# Single-residue variants of a nanobody against a Streptomyces DUF3618 domain-containing protein

Target, the DUF3618 domain-containing protein: MTRKKFKDMQTPEQQHAAQQAHQLREAARSAEAEVQRLTAARRVVREGKAVPDFGPHSDRDRARVDQLQAGARDLRAAADKAERQKPKPKRRWF

Starting nanobody (VHH): QVQLQESGGGLVQPGSSLRLSCAASGFPFDRYYMHWVRQAPGKGPEWVSIIIGKSDFKNYATSVKGRFSISRDNPSKTLYLQMNSLRPEDSAVYYCARFDASGSSSSDNDLGFDYRGQGTQVTVSS

Modelled complex:
């Protein structure tokens, strides 16, 4: 018999906040994976030898990496705020 | 002054498409990633989508993947949300939002979105 997790005792508002935090962290992880793709080593020839050349491989890719890293940090911060959100905040969107 | 203005909402039937627009001003739009969020009556805000860069990175909430597409046009400082195959559960006020990376000291906003517009209503009803 498994012990009930804290999540199973949450209100609908708390469940919504947890789901949003999870989705924001998944988005952050996806952005971080793209950074890894853009910074991955590739083979280049230097002085007649094939050697690894670590990225980013262009000024455009460097700018993209910077934006993705900043975006991932902020998505993780938004996830943390989502988990701290009270069920009825004084400031309403609607 | 940071300003965001949403438009393009309306009353449509299930299965319809709509394209939302968000006009941005007062900040270097191309340096910021942008979000769409929505809020249905009686519910808390729901994150919908993010775009980072011109169109290099996009992500979506599970409930809208495959139906919605985020895009932007940096020269015109405009963010878009193409919504296809609309369902009644997509009915909400839609907001474009800028995320405040500095959120360590001053933001009281839900989810950390410090700047958003007034919203545009989408109603999907049979």
């Amino acid at each position: 018999m498994t012990r009930k997790k804290f999540k199973d005792m949450q209100t609908p508002e708390q469940q919504h906040a947890a789901q949003q935090a999870h989705q924001l962290r998944e988005a952050a992880r996806s952005a971080e994976a793209e950074v890894q793709r853009l910074t991955a080593a590739r083979r280049v020839v230097r002085e007649g030898k094939a050697v690894p050349d670590f990225g980013p491989h262009s000024d455009r890719d460097r700018a993209r990496v910077d934006q993705l890293q900043a975006g991932a940090r902020d998505l993780r911060a938004a996830a943390d705020k989502a988990e701290r959100q009270k069920p009825k905040p004084k400031r309403r969107w609607f | 002054q940071v300003q965001l203005q949403e438009s393009g909402g309306g009353l449509v039937q299930p299965g319809s498409s709509l394209r939302l627009s968000c006009a941005a001003s007062g900040f270097p739009f191309d340096r910021y990633y942008m979000h769409w969020v929505r809020q249905a009556p009686g519910k808390g805000p729901e994150w919908v989508s993010i775009i980072i860069g011109k169109s290099d990175f996009k992500n979506y909430a599970t409930s809208v993947k495959g139906r919605f597409s985020i895009s932007r046009d940096n020269p015109s400082k405009t963010l878009y949300l193409q919504m296809n195959s609309l369902r009644p559960e997509d009915s909400a006020v839609y907001y474009c939002a800028r995320f405040d990376a500095s959120g360590s000291s001053s933001s009281d906003n839900d989810l950390g979105f410090d700047y958003r517009g007034q919203g545009t209503q989408v109603t999907v009803s049979s």

The site is largely helical. Binder Tyr33, in CDR1, lies against target Ala70, Gly71 and Asp74. In CDR2, Ile52 meets target Gln67 and Leu68, and Phe57 spans Ser30, Ala31 and Leu68. CDR3 reaches target Asp74, Ala82 and Trp93, while the framework touches Trp93 and the stretch from His16 to Ala27. Numbering is sequential along each chain and follows no antibody scheme. All complexes are modelled, and every outcome is a prediction rather than a measurement.

## Phe99→Lys

The sequence containing Phe99→Lys is predicted to bind more loosely than the start. In CDR3, Phe99 rests against target Asp74, whereas the lysine variant cannot be placed reliably. Although lysine could pair with aspartate, this position appears to prefer a nonpolar side chain.

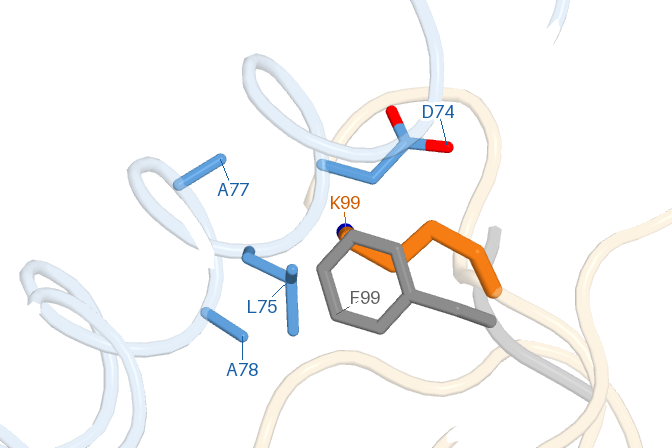
Phe99→Lys, with the old side chain in gray, the new one in orange, and target Asp74, Leu75, Ala77 and Ala78 in blue. Only one of the repeated predictions is pictured each time, with dashes for its possible hydrogen bonds; the description keeps to bonds found in a majority of the models.

## Phe99→Leu

With Phe99→Leu, modelled binding holds steady. Leucine preserves the contact with target Asp74, suggesting that hydrophobic bulk suffices without a ring. Phe99 stays.

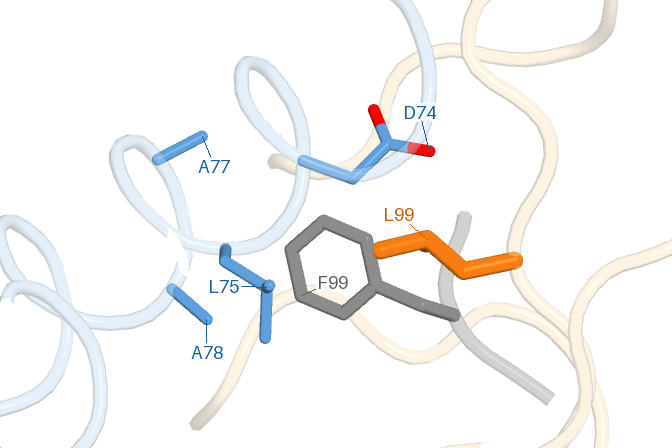
Phe99→Leu beside target Asp74, Leu75, Ala77 and Ala78.

## Arg31→Tyr

The model estimates that Arg31→Tyr leaves binding about the same. Both residues only graze target Gln67 from CDR1, so the ring has little to lie against. Binder Arg116 gains a contact with target Phe94, but the change is not kept.

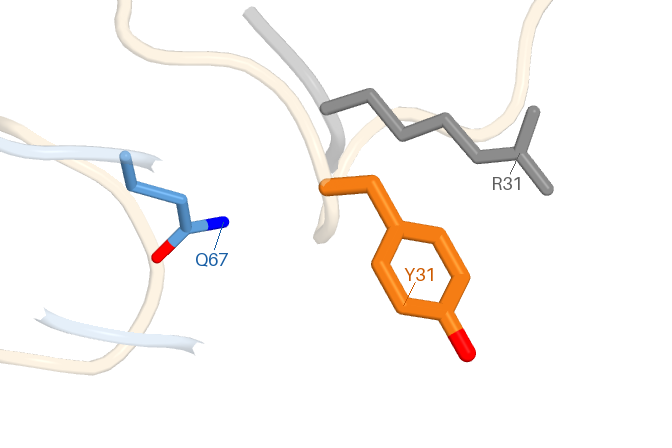
Arg31→Tyr near target Gln67.

## Asp110→Leu

Asp110→Leu probably makes no difference to computed binding. The CDR3 aspartate touches target Trp93, while leucine finds no lasting partner, suggesting that the contact contributes little.

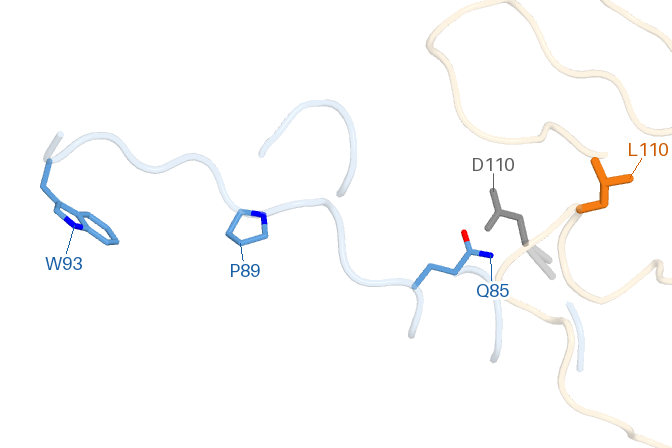
Asp110→Leu with target Gln85, Pro89 and Trp93.

## Asp110→Met

In the model, Asp110→Met renders the binder no more or less sticky toward the target. The longer, flexible methionine also gives up target Trp93 without settling elsewhere on the target.

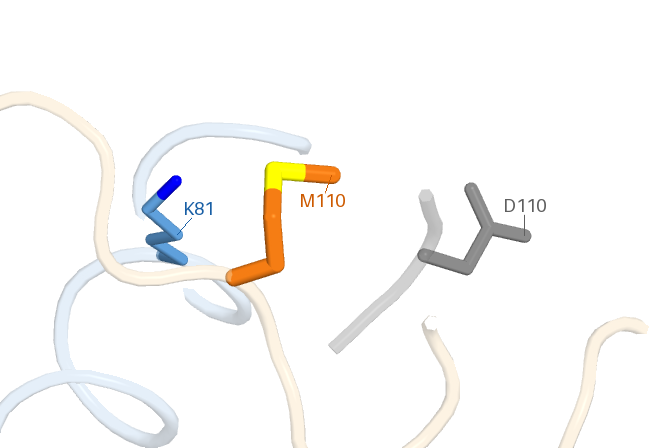
Asp110→Met near target Lys81, with the old binder superimposed on the new pose.

## Phe57→Gln

The binder with Phe57→Gln is a weaker predicted hit than the best design so far, which is still the start. Phe57 bridges two helical segments of the target, touching Ser30 and Ala31 on one and Leu68 on the other. Glutamine yields no dependable complex, perhaps because a polar amide replaces that flat, nonpolar surface poorly.

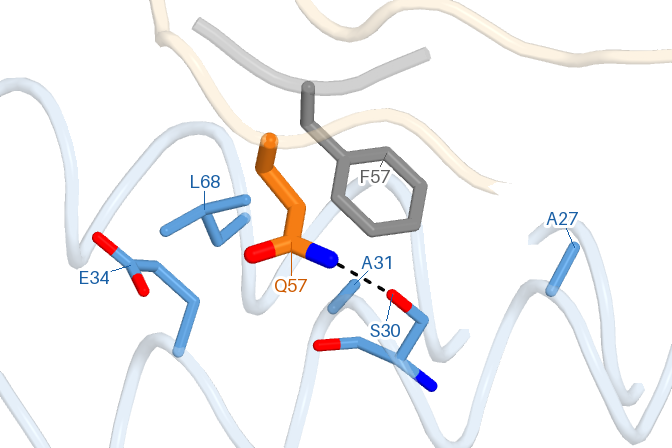
Phe57→Gln among target Ala27, Ser30, Ala31, Glu34 and Leu68.

## Phe57→Val

The sequence containing Phe57→Val is predicted to bind more loosely. Its position on the target is again uncertain. Valine is hydrophobic but short, so bridging target Ala31 and Leu68 likely requires reach as well.

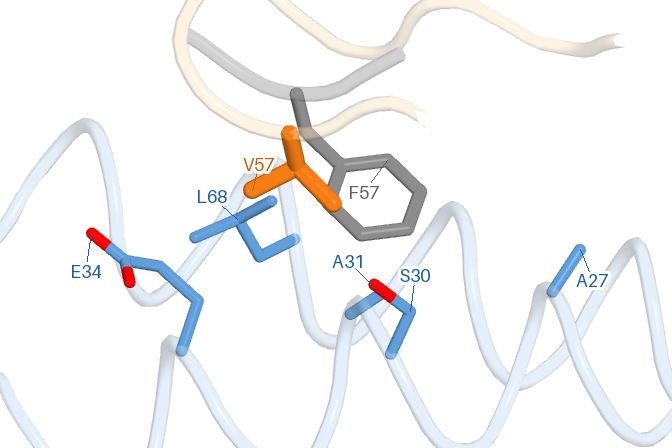
Phe57→Val among target Ala27, Ser30, Ala31, Glu34 and Leu68.

## Asp56→Gly

With Asp56→Gly, modelled binding stays level. Glycine removes this CDR2 residue's packing and salt bridge with target Arg64. Neighbouring binder Ser55 gains a hydrogen bond to that arginine, which may compensate. Asp56 stays.

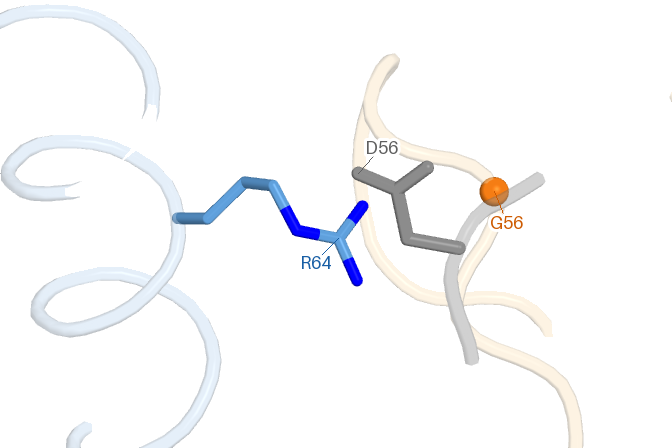
Asp56→Gly beside target Arg64.

## Asp110→Pro

The model estimates that Asp110→Pro does not appreciably alter binding. Proline loses the contact with target Trp93, while binder Phe113 gains one with target Ala78. Position 110 seems tolerant even of a constrained backbone, and its aspartate is retained.

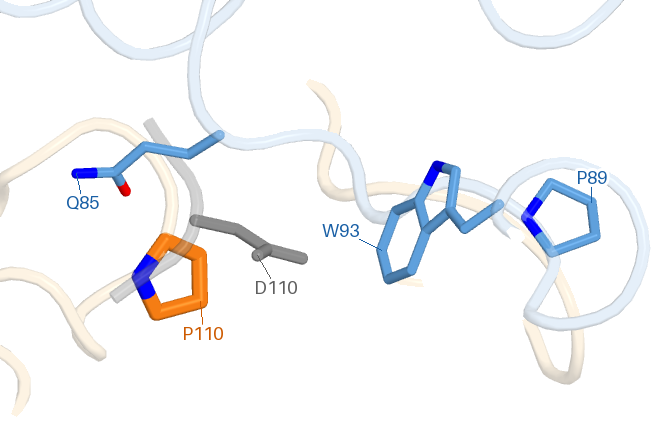
Asp110→Pro with target Gln85, Pro89 and Trp93.

## Ile52→Tyr

Ile52→Tyr is expected to improve binding and is carried forward. Tyrosine keeps isoleucine's contacts with target Gln67 and Leu68 and extends to Gly71. Glycine leaves a shallow hollow on a helix, which an aromatic ring plausibly fills. The backbone of binder Gly53 also gains a hydrogen bond to target Gln67, and binder Phe57 now reaches target Glu34.

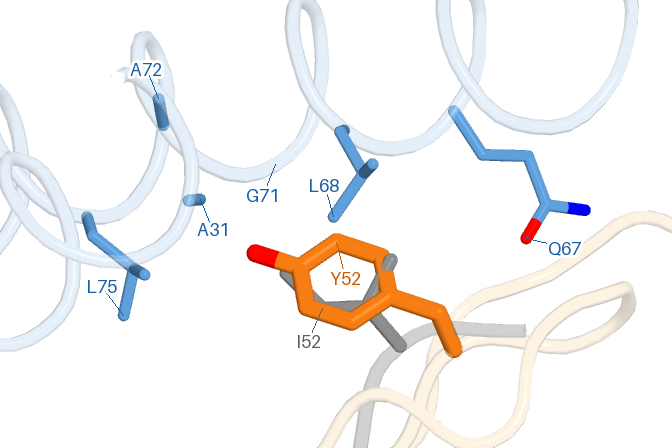
Ile52→Tyr facing target Ala31, Gln67, Leu68, Gly71, Ala72 and Leu75.

## Ser105→Arg

In the model, Ser105→Arg leaves the Tyr52 design about as sticky as before and is not kept. Serine and arginine alike only brush target Lys81, so this CDR3 position is probably too peripheral for the added charge to matter.

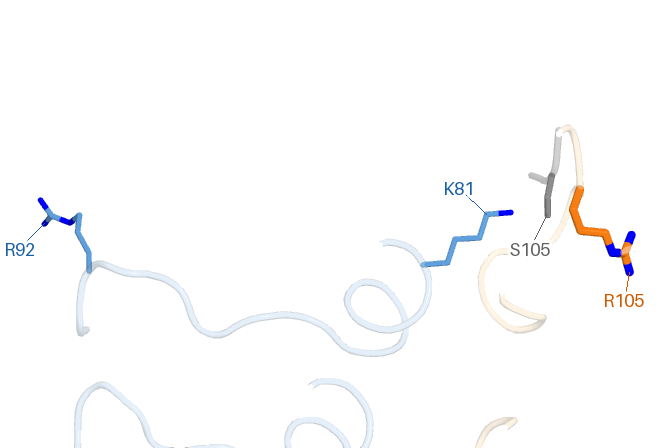
Ser105→Arg near target Lys81 and Arg92.

## Asp30→Arg

The binder with Asp30→Arg is predicted to be comparable to the best design so far. The hydrogen bond from this CDR1 residue's backbone to target Gln67 gives way to a glancing contact, apparently at little cost. Asp30 stays.

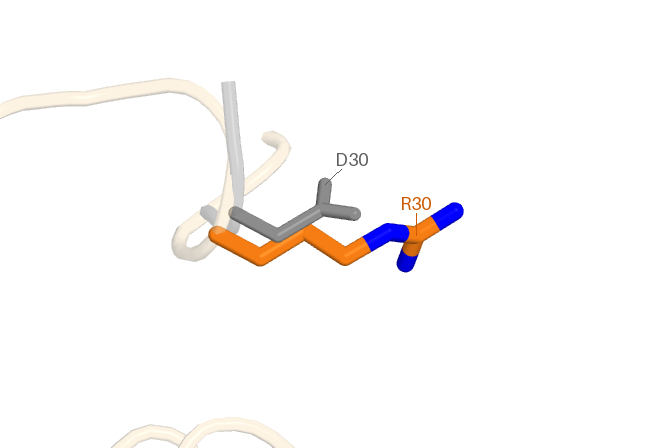
Asp30→Arg, with no target residue close enough to be drawn.

## Arg31→Asp

The sequence containing Arg31→Asp is predicted to bind more tightly, and the change joins Tyr52 in the best design so far. In this background, both arginine and aspartate hydrogen-bond to target Gln67 through their backbone, so local contacts do not explain the gain. Elsewhere, binder Trp47 picks up target Leu75, and binder Asp108 picks up target Lys81. An acidic residue may better suit a target rich in arginine and lysine.

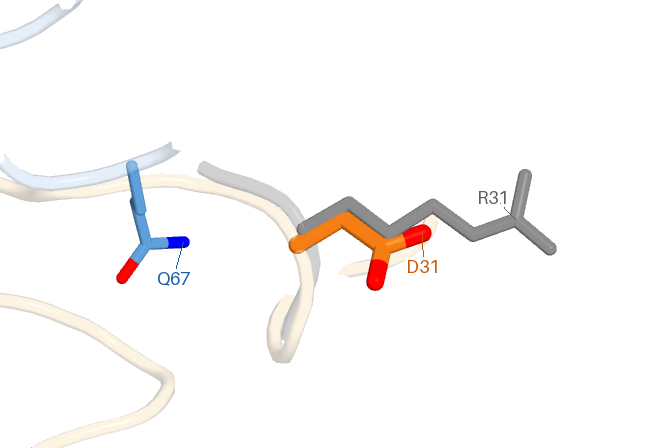
Arg31→Asp near target Gln67.

## Tyr33→Trp

With Tyr33→Trp, modelled binding drops sharply. Tyr33 lies across target Gln67, Ala70, Gly71 and Asp74 and hydrogen-bonds to Asp74, whereas the tryptophan variant has no trustworthy placement. The larger indole may not fit so close to the helix.

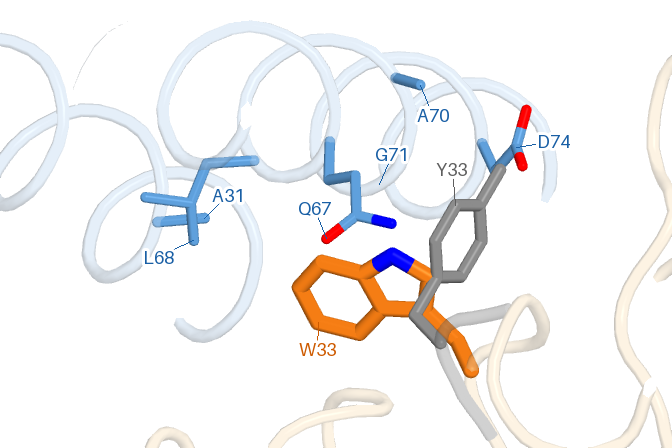
Tyr33→Trp facing target Ala31, Gln67, Leu68, Ala70, Gly71 and Asp74.

## Tyr52→Met

The model estimates that Tyr52→Met greatly diminishes binding. Methionine touches the same target residues, Gln67, Leu68 and Gly71, but a flexible chain may cover them less well than a rigid ring. Binder Phe57 also loses target Glu34, and binder Asp108 loses target Lys81 and Arg84.

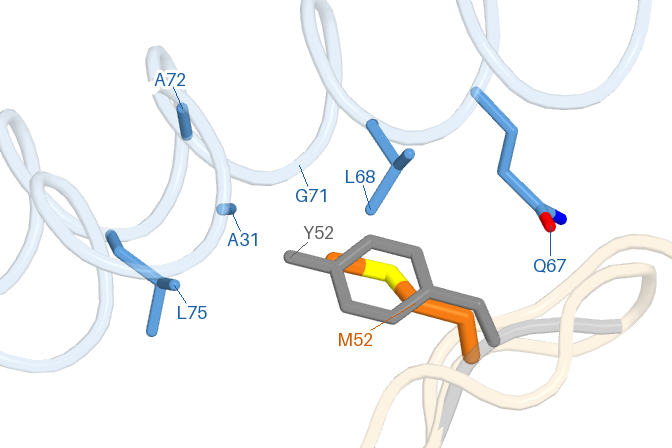
Tyr52→Met facing target Ala31, Gln67, Leu68, Gly71, Ala72 and Leu75.

## Tyr52→Ile

Tyr52→Ile, a return to the starting residue, is expected to impair binding severely. Isoleucine no longer reaches target Gly71, and target Gln67 loses its contact with binder Tyr33 and its hydrogen bonds to the backbone of binder Gly53 and Lys54. Binder Asp56 regains its salt bridge with target Arg64, without offsetting the loss. Tyrosine thus appears to help seat the surrounding loop.

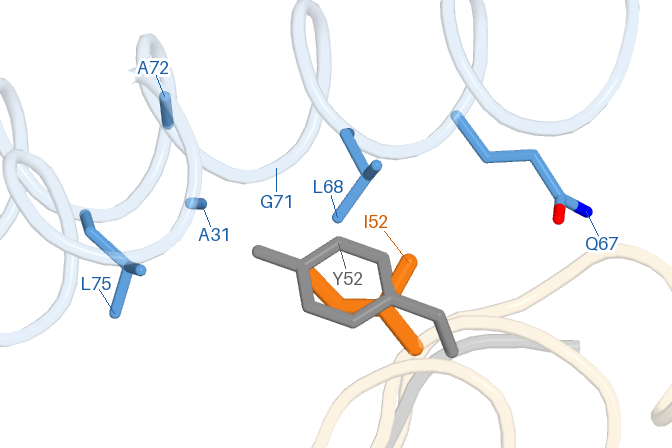
Tyr52→Ile facing target Ala31, Gln67, Leu68, Gly71, Ala72 and Leu75.

## Phe57→Gly

In the model, Phe57→Gly renders the binder less sticky toward the target. Glycine keeps none of the ring's contacts with target Ser30, Ala31, Glu34 and Leu68, and binder Asp108 parts from target Lys81. As with glutamine and valine, the result points to a need for a large nonpolar side chain.

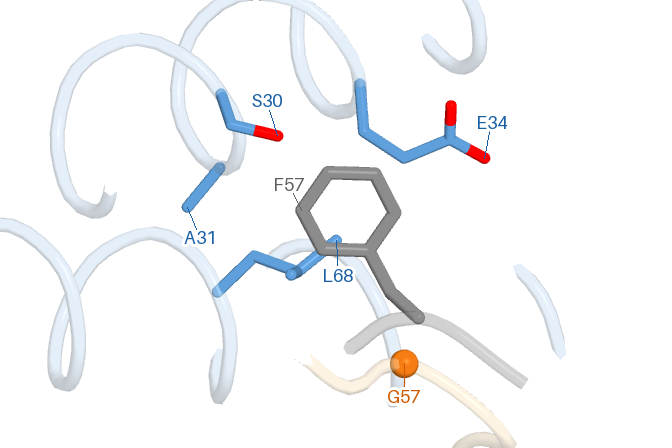
Phe57→Gly among target Ser30, Ala31, Glu34 and Leu68.

## Tyr33→Asn

The binder with Tyr33→Asn is a stronger predicted hit than the best design so far, and the change is kept. Asparagine trades tyrosine's broad packing and its hydrogen bond to target Asp74 for a hydrogen bond to the backbone of target Gln67. The backbone of binder Asp30 also bonds to Gln67, while binder Asp108 loses target Lys81 and Arg84. Given the tryptophan result, a compact polar residue may let CDR1 sit more comfortably against the stretch of helix that Tyr52 also occupies.

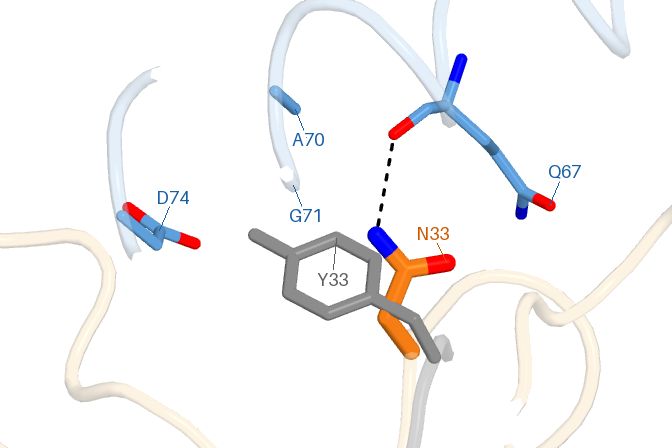
Tyr33→Asn facing target Gln67, Ala70, Gly71 and Asp74.

## Arg31→Asp, Tyr33→Asn and Ile52→Tyr together

The best design overall carries these three changes and is predicted to bind far better than the start, although confidence in its modelled interface is moderate.

Final sequence: QVQLQESGGGLVQPGSSLRLSCAASGFPFDDYNMHWVRQAPGKGPEWVSIIYGKSDFKNYATSVKGRFSISRDNPSKTLYLQMNSLRPEDSAVYYCARFDASGSSSSDNDLGFDYRGQGTQVTVSS

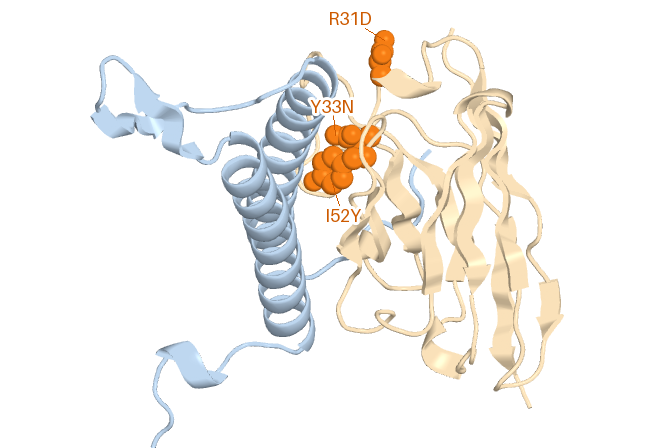
The whole final complex, with the target in pale blue, the binder in pale orange and the side chains that differ from the start as orange spheres.

The predictions favor a binder anchored by two aromatic residues in CDR2: Tyr52 over target Gln67, Leu68 and Gly71, and Phe57 bridging target Leu68 to Ser30, Ala31 and Glu34. Target Gln67 is the polar hub, bonding with binder Asn33 and the backbone of binder residues 30, 31, 53 and 54. Framework Trp47, which is never varied, extends the interface over target Leu24, Ala27 and Leu75.

With Tyr52 present, the predictions favor aspartate at binder position 31 and a small hydrogen-bonding residue such as asparagine at 33. Position 99 accepts nonpolar phenylalanine or leucine, while 30, 56, 105 and 110 are indifferent to the changes tried. The choices to avoid, on these predictions, are aliphatic residues at 52, small or polar ones at 57, tryptophan at 33 and lysine at 99.